The target is a TerB family tellurite resistance protein from Pedobacter: MLRRDLLTAEIKKLAEALARILHLKTEGKTEEADQKLLDLLQIEYNLTDADLQVMDETEFSAFLKASAFPAEKLDVLSQILYSIFDPAHSTPKNKSLAIKLGQTYQLLITEHRTINMINLDREDVVKKYLSTNS

The starting binder is a nanobody, numbered sequentially along its chain: QVQLVESGGGLVQAGGSLRLSCAASGIILSNYTAAWYRQDPGKQRALVARILINGMTFYDDSVKGRFTISRDNAKNTVHLQMNSLKPEDTAVYYCNAVSSNGVAEYWGQGTQVTVSS

The two are predicted to dock like this:
């Protein structure tokens, strides 16, 4: 049995943890959910909120390249970032998240050939946000 | 009370080396994203090098291969090793730290680096 089966189990646990956190948002527990999303970024991606905030587009691209996340883990990263992203507000932090989301979707599509309807719809939201708030 | 104190600046001939140090008190610097910025007269501060909490490093293109940012967690310091210095590297250098939640940001008072030809 290959190391891939162990990786699949780890990704499943991560996706289940994310699903529980996103359920908190549906219950109106947004502050609790946001903190748990940041905790998940730190634990699973070794990214603090500070690191995410200070990296520019070039730095984030280098981070993704150096980290070499498997496609499934990179996909969960995109879901976490999208959950923090607020398309209704034009702030520098939110614009920075939108740029990083775009970079993540591009990497999923071009390097990992990962295409699904949810990510395509979310990428369209991000693209519209950037074109309106540039 | 949080304080960042830079040291190691000075006058050096082109081709020389300097090692800047940033000593922190009132915080545990390994829990902060740290950076060195430079400021030229009349200009905004510009990033020179950054070290993330996760240990990943970034450099401005003009200093890649010549400068190295590093942490010494035992001494609660961040360093900038500056090799192959050029007159263009002349500036005031500032230490910067950003807390893990991104809320707190601290700056040192700066240290002058002067590179003569």
């Amino acid at each position: 049995m290959l190391r891939r089966d162990l990786l699949t189990a780890e990704i499943k646990k991560l996706a289940e943890a994310l699903a529980r956190i996103l359920h908190l948002k549906t219950e109106g527990k947004t502050e609790e959910a946001d903190q748990k999303l940041l905790d998940l970024l730190q634990i699973e991606y070794n990214l603090t909120d500070a690191d995410l905030q200070v990296m520019d587009e070039t730095e984030f691209s280098a981070f993704l390249k150096a980290s070499a996340f498997p496609a499934e883990k990179l996909d969960v990263l995109s879901q976490i970032l999208y959950s923090i992203f607020d398309p209704a507000h034009s702030t520098p932090k939110n614009k920075s998240l939108a740029i990083k989301l775009g970079q993540t979707y591009q990497l999923l599509i071009t390097e990992h050939r990962t295409i699904n309807m949810i990510n395509l719809d979310r990428e369209d939201v991000v693209k519209k946000y950037l074109s309106t708030n540039s | 009370q949080v304080q960042l104190v830079e040291s190691g600046g000075g006058l050096v001939q082109a081709g020389g080396s300097l090692r800047l140090s940033c000593a922190a008190s009132g915080i545990i610097l390994s829990n902060y994203t740290a950076a060195w910025y430079r400021q030229d007269p009349g200009k905004q501060r510009a990033l020179v090098a950054r070290i993330l909490i996760n240990g990943m490093t970034f450099y401005d293109d003009s200093v890649k291969g010549r400068f190295t940012i590093s942490r010494d967690n035992a001494k609660n310091t961040v360093h900038l090793q500056m090799n192959s210095l050029k007159p263009e590297d002349t500036a005031v250098y500032y230490c910067n730290a950003v807390s893990s939640n991104g809320v707190a940001e601290y700056w040192g008072q700066g240290t002058q680096v002067t590179v003569s030809s």

All structures and binding outcomes described here are computational predictions, not measured results.

## Round 1: Position 100

The binder's S100, in CDR3, shares a backbone-to-backbone hydrogen bond with target A50. What does S to R at position 100 do?

Result: The design ranks about the same, so the starting sequence remains the baseline. R100 keeps the bond, which needs no particular side chain, and adds contact with target T48 to no evident benefit.

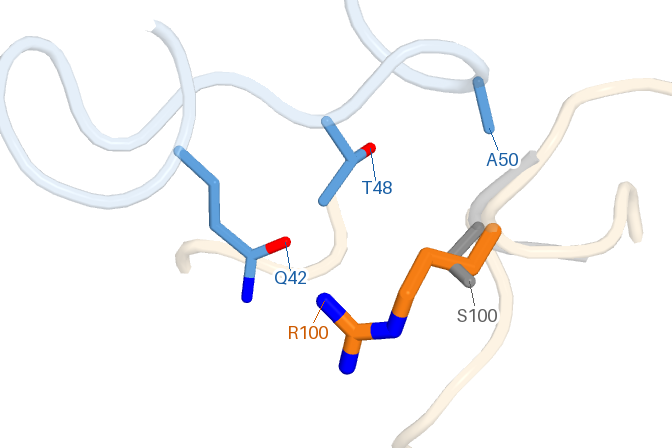
S to R at position 100, with the old side chain gray, the new one orange, and target Q42, T48 and A50 blue. Throughout, dashed lines are the polar contacts of just the one model drawn; the discussion ignores those that don't recur across predictions.

## Round 2: Position 33

In CDR1, T33 hydrogen-bonds to target D51 and rests against V54. How does T to V at position 33 fare?

Result: Predicted affinity increases greatly, and this becomes the baseline. V33 gives up the hydrogen bond and lies against target A50 and V54. Valine has a methyl where threonine has a hydroxyl, which probably suits these nonpolar neighbours better.

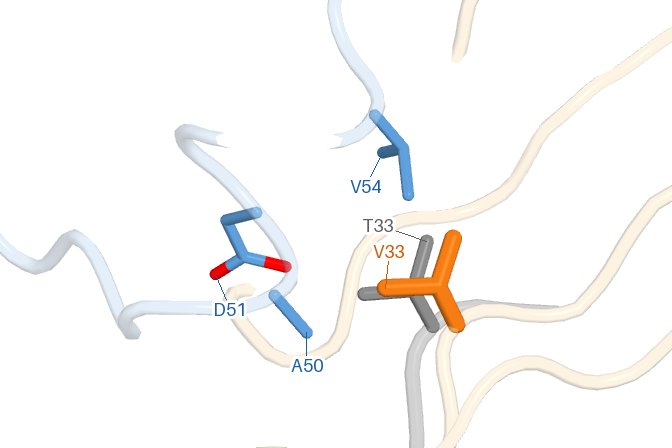
T to V at position 33, with target A50, D51 and V54.

## Round 3: Position 53

I53, in CDR2, touches target T48 and hydrogen-bonds through its backbone to D51. What follows from I to F at position 53?

Result: The replacement is predicted to impair binding severely. F53 keeps both contacts, but the binder's N54 loses a backbone hydrogen bond to target D51. The bulky ring may displace the loop.

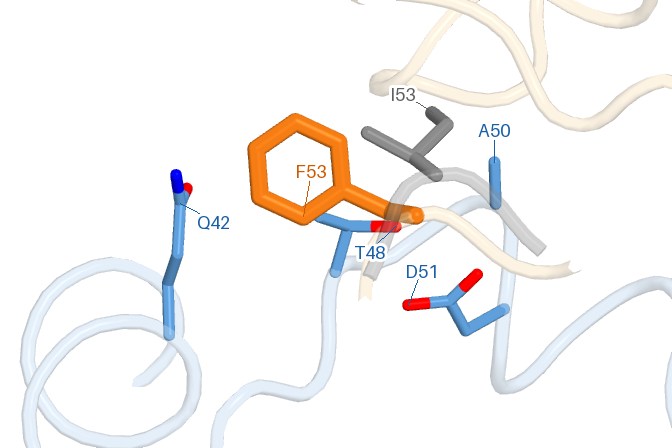
I to F at position 53, near target Q42, T48, A50 and D51.

## Round 4: Position 102

G102, in CDR3, only grazes target A50 and Q53. Does G to L at position 102 make a difference?

Result: The design ranks better and becomes the baseline. L102 sits against target D49, A50 and Q53. The gain could come from those contacts or from restraining the loop by removing a flexible glycine.

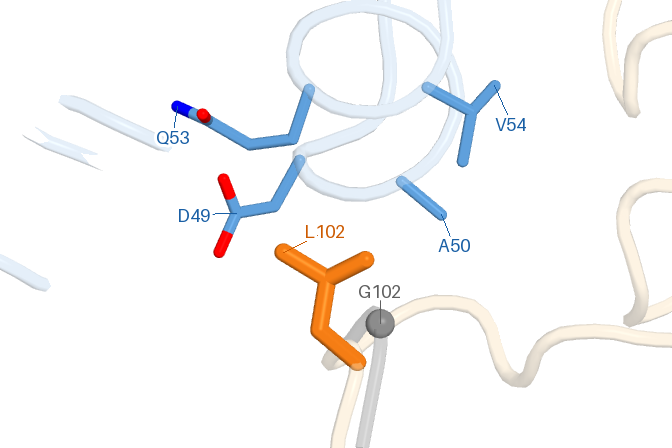
G to L at position 102, with target D49, A50, Q53 and V54.

## Round 5: Position 50

The binder's R50 forms a salt bridge with target E59, touches V54 and hydrogen-bonds to its backbone. What happens with R to N at position 50?

Result: By the model, binding is far less likely. N50 makes no lasting contact with the target, and binder M56 loses its contact with target A62. Asparagine is uncharged and probably too short to stand in for arginine.

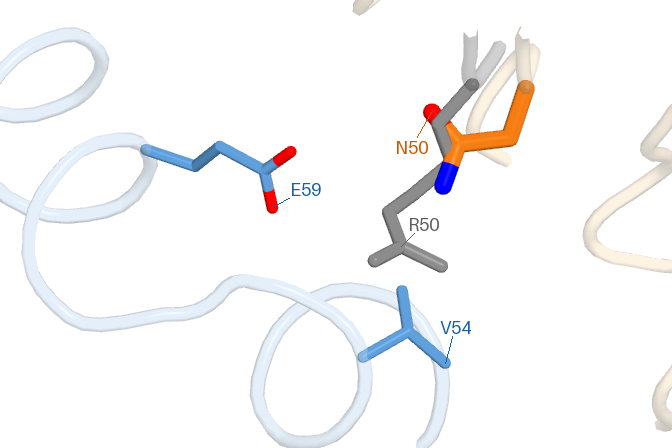
R to N at position 50, with target V54 and E59.

## Round 6: Position 100

The baseline's S100 still bonds to target A50, backbone to backbone. How does S to Y at position 100 compare?

Result: Predicted affinity is essentially unchanged, and serine stays. Y100 preserves the bond and reaches target T48, as arginine does, which suggests that touching T48 from here adds little.

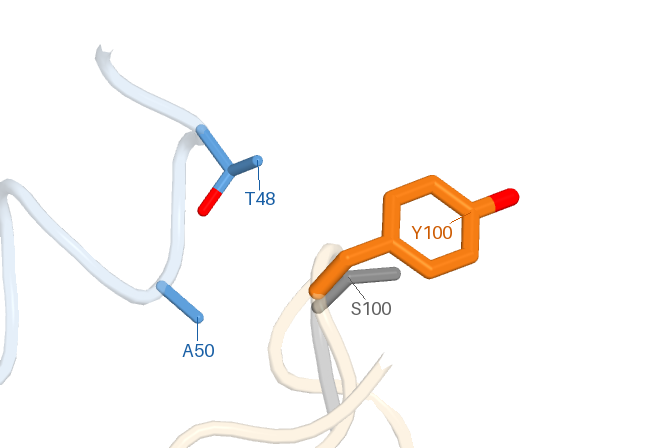
S to Y at position 100, beside target T48 and A50.

## Round 7: Position 102

The binder's L102 lies against target D49, A50 and Q53. What comes of L to P at position 102?

Result: The replacement is predicted to improve binding and joins the baseline. P102 has no persistent target contact. However, binder S100 trades its backbone-to-backbone bond for a different hydrogen bond to the backbone of target A50, and now touches and hydrogen-bonds to D49. Proline restricts the backbone and may hold CDR3 in a more useful shape.

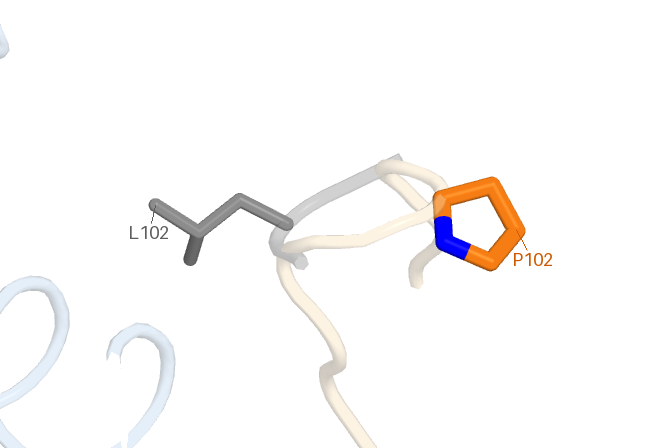
L to P at position 102, with the old binder laid onto the new pose and no target residue near enough to draw.

## Round 8: Position 58

The ring of binder F58 meets target M55 and E59. What is the effect of adding a hydroxyl, with F to Y at position 58?

Result: The design ranks far worse. Y58 touches target E59 and A62 but leaves M55, and binder R50 no longer rests on target V54. Accommodating the hydroxyl may shift the ring away from nonpolar surface.

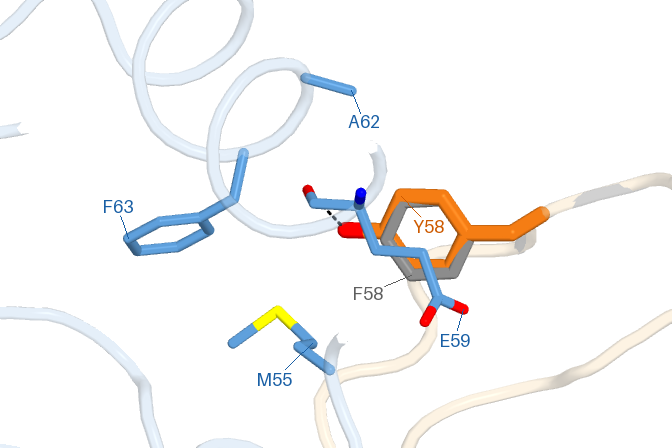
F to Y at position 58, among target M55, E59, A62 and F63.

## Round 9: Position 52

In CDR2, L52 leans on target D51 and M55. How does the model judge L to V at position 52?

Result: Predicted affinity decreases sharply. V52 touches the same residues, so the contacts do not explain the drop. The shorter side chain may fill the space less well.

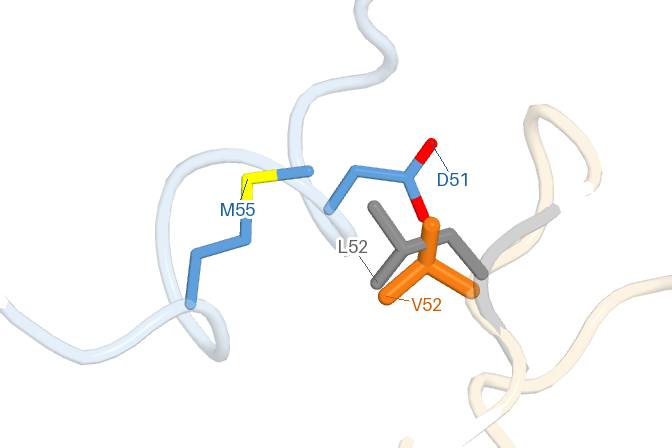
L to V at position 52, with target D51 and M55.

## Round 10: Position 33

The binder's V33 sits against target A50 and V54. Where does V to S at position 33 rank?

Result: It ranks worse than the baseline. S33 hydrogen-bonds to target D51 and touches V54 but loses A50, the same pattern as threonine. Nonpolar contact appears to be worth more here than that bond.

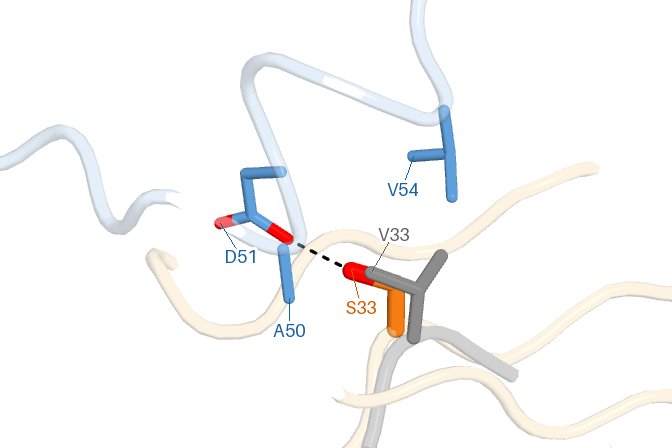
V to S at position 33, near target A50, D51 and V54.

## Round 11: Position 52

The baseline retains L52 against target D51 and M55. What does L to Y at position 52 bring?

Result: The replacement is predicted to impair binding. Y52 keeps both contacts and hydrogen-bonds to target E59. Meanwhile, binder M56 loses target A62, and binder F58 exchanges target M55 for T58. Disturbing these neighbours plausibly costs more than the new bond earns.

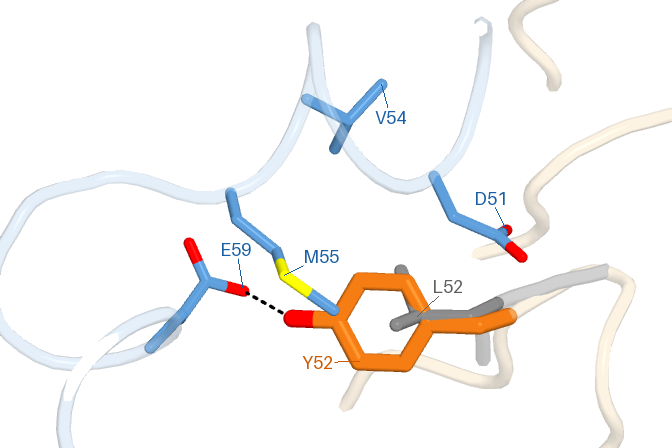
L to Y at position 52, with target D51, V54, M55 and E59.

## Round 12: Position 53

The binder's I53 now touches target T48 and D51, with its backbone bonded to the latter. How does I to R at position 53 turn out?

Result: The design is much less likely to bind, by the model. No reliable pose emerges, so its contacts cannot be read. Together with phenylalanine, this suggests that larger side chains fit poorly here, even a positive one near an aspartate.

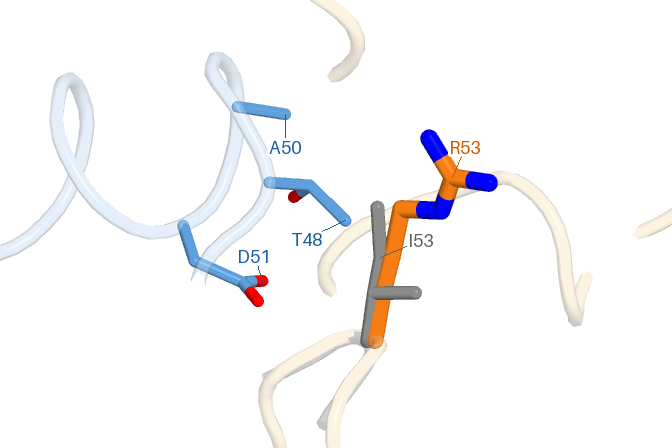
I to R at position 53, with target T48, A50 and D51.

## Round 13: Position 103

V103, in CDR3, has no consistent contact with the target. Does V to E at position 103 change the prediction?

Result: The ranking hardly moves, and the baseline keeps valine. E103 forms a salt bridge with target K93, but the attraction may only repay the cost of drawing both charges away from water.

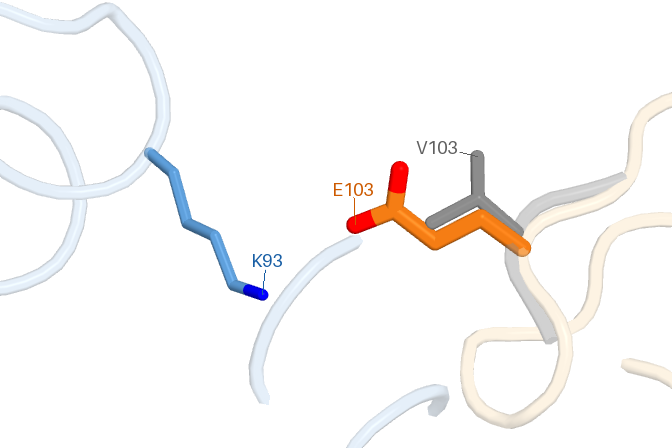
V to E at position 103, with target K93.

## Round 14: Position 33

The baseline's V33 contacts target A50 and V54. What does one more carbon do, in V to I at position 33?

Result: There is a large decrease in predicted affinity. I33 keeps both contacts, but binder F58 loses target M55 and binder V98 loses target V54. The extra bulk may prop the surfaces apart.

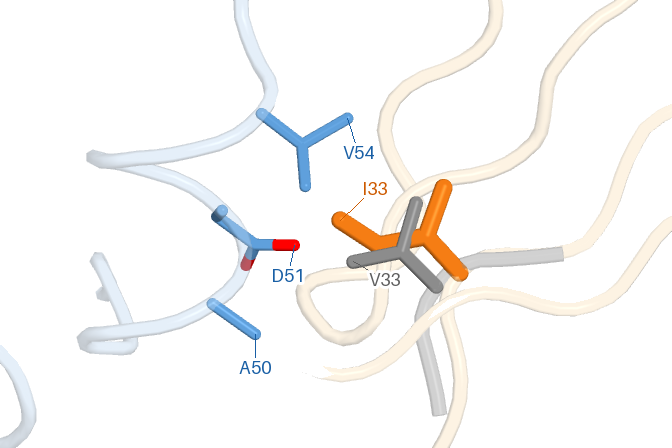
V to I at position 33, beside target A50, D51 and V54.

## Round 15: Position 100

The binder's S100 touches target D49 and A50, hydrogen-bonding to D49 and the backbone of A50. How does S to K at position 100 fare?

Result: Predicted binding stays about level, so serine is retained. K100 loses the hydrogen bonds and lies along target D49, A50 and Q53. The broader contact may offset that loss.

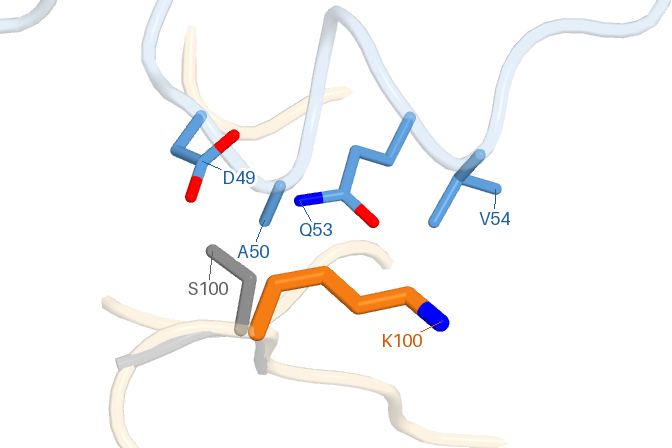
S to K at position 100, with target D49, A50, Q53 and V54.

## Round 16: Position 54

In CDR2, N54 touches target N46 and hydrogen-bonds to its backbone, while its own backbone bonds to target D51. What happens with N to D at position 54?

Result: The design ranks far worse, and the model cannot place it with confidence. Aspartate lacks asparagine's side-chain hydrogen-bond donor and would bring negative charge near target D51, either of which could be responsible.

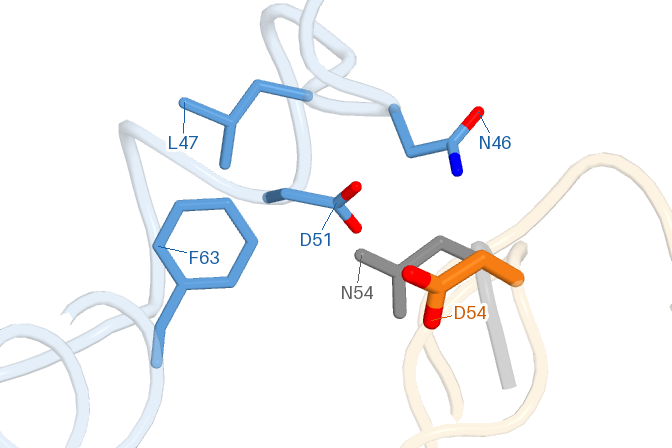
N to D at position 54, with target N46, L47, D51 and F63.

## Round 17: Position 50

The baseline's R50 lies against target V54 and E59, forming a salt bridge with the latter. What follows from R to V at position 50?

Result: Predicted affinity decreases steeply, and the pose is too uncertain to assign contacts. As with asparagine, the likely cause is losing the reach and charge needed to pair with target E59.

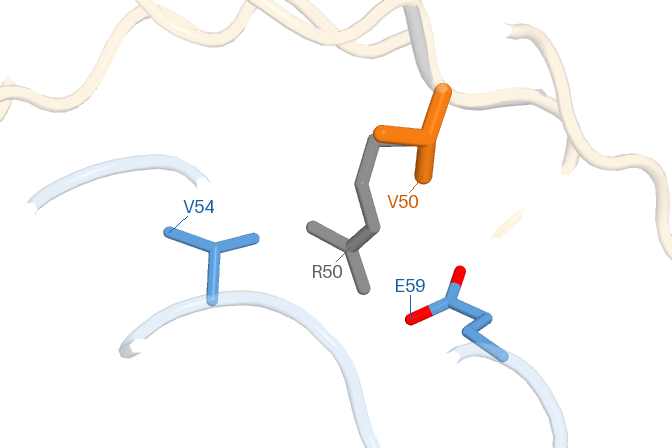
R to V at position 50, with the variant laid onto the earlier design's pose beside target V54 and E59.

## Round 18: Position 54

The binder's N54 touches target N46 and hydrogen-bonds both to that residue's backbone and to target D51. How does N to Y at position 54 compare?

Result: The replacement is predicted to impair binding. Y54 hydrogen-bonds to target Q42 and touches Q42, N46 and T48, but both original bonds disappear. The new contacts apparently do not make up for them.

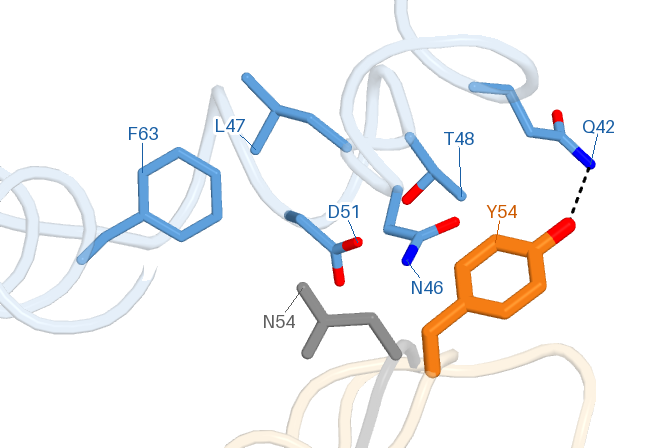
N to Y at position 54, among target Q42, N46, L47, T48, D51 and F63.

## The final design

The best design carries T to V at position 33 and G to P at position 102, the latter reached by way of leucine. It ranks far better than the start, and its predicted interface is confident.

Its sequence is: QVQLVESGGGLVQAGGSLRLSCAASGIILSNYVAAWYRQDPGKQRALVARILINGMTFYDDSVKGRFTISRDNAKNTVHLQMNSLKPEDTAVYYCNAVSSNPVAEYWGQGTQVTVSS

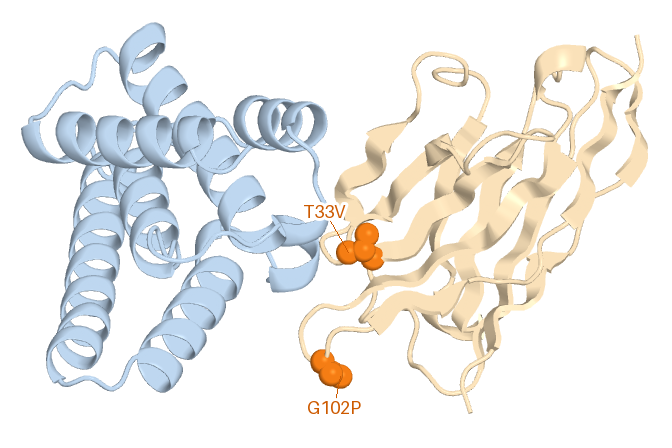
The whole final complex, with the target pale blue, the binder pale orange and the side chains that differ from the start as orange spheres.

## What this target wants

The predictions favor a binder that covers the target's nonpolar A50, V54, M55, A62 and F63 while pairing with the acidic residues of this largely helical site. CDR2 carries most of the interface. The preferred residues there are a long, positive R50 for target E59, aliphatic L52 and I53 around target D51, a hydrogen-bond-donating N54 for the backbone of target N46, and F58, without a hydroxyl, against target M55. Binder M56 and V98 add nonpolar contacts, though neither is tested by replacement.

At binder position 33, the model favors a small nonpolar side chain, with valine ahead of both polar and larger options. In CDR3 it favors proline at 102, probably for loop shape, while position 100 tolerates varied side chains.

The predictions argue against extra bulk at binder positions 33, 52 and 53, shortening L52, removing the charge of R50, and placing an acid or an aromatic ring at 54. They also give no reason to chase a new hydrogen bond or salt bridge for its own sake, especially when it disturbs the nonpolar fit nearby.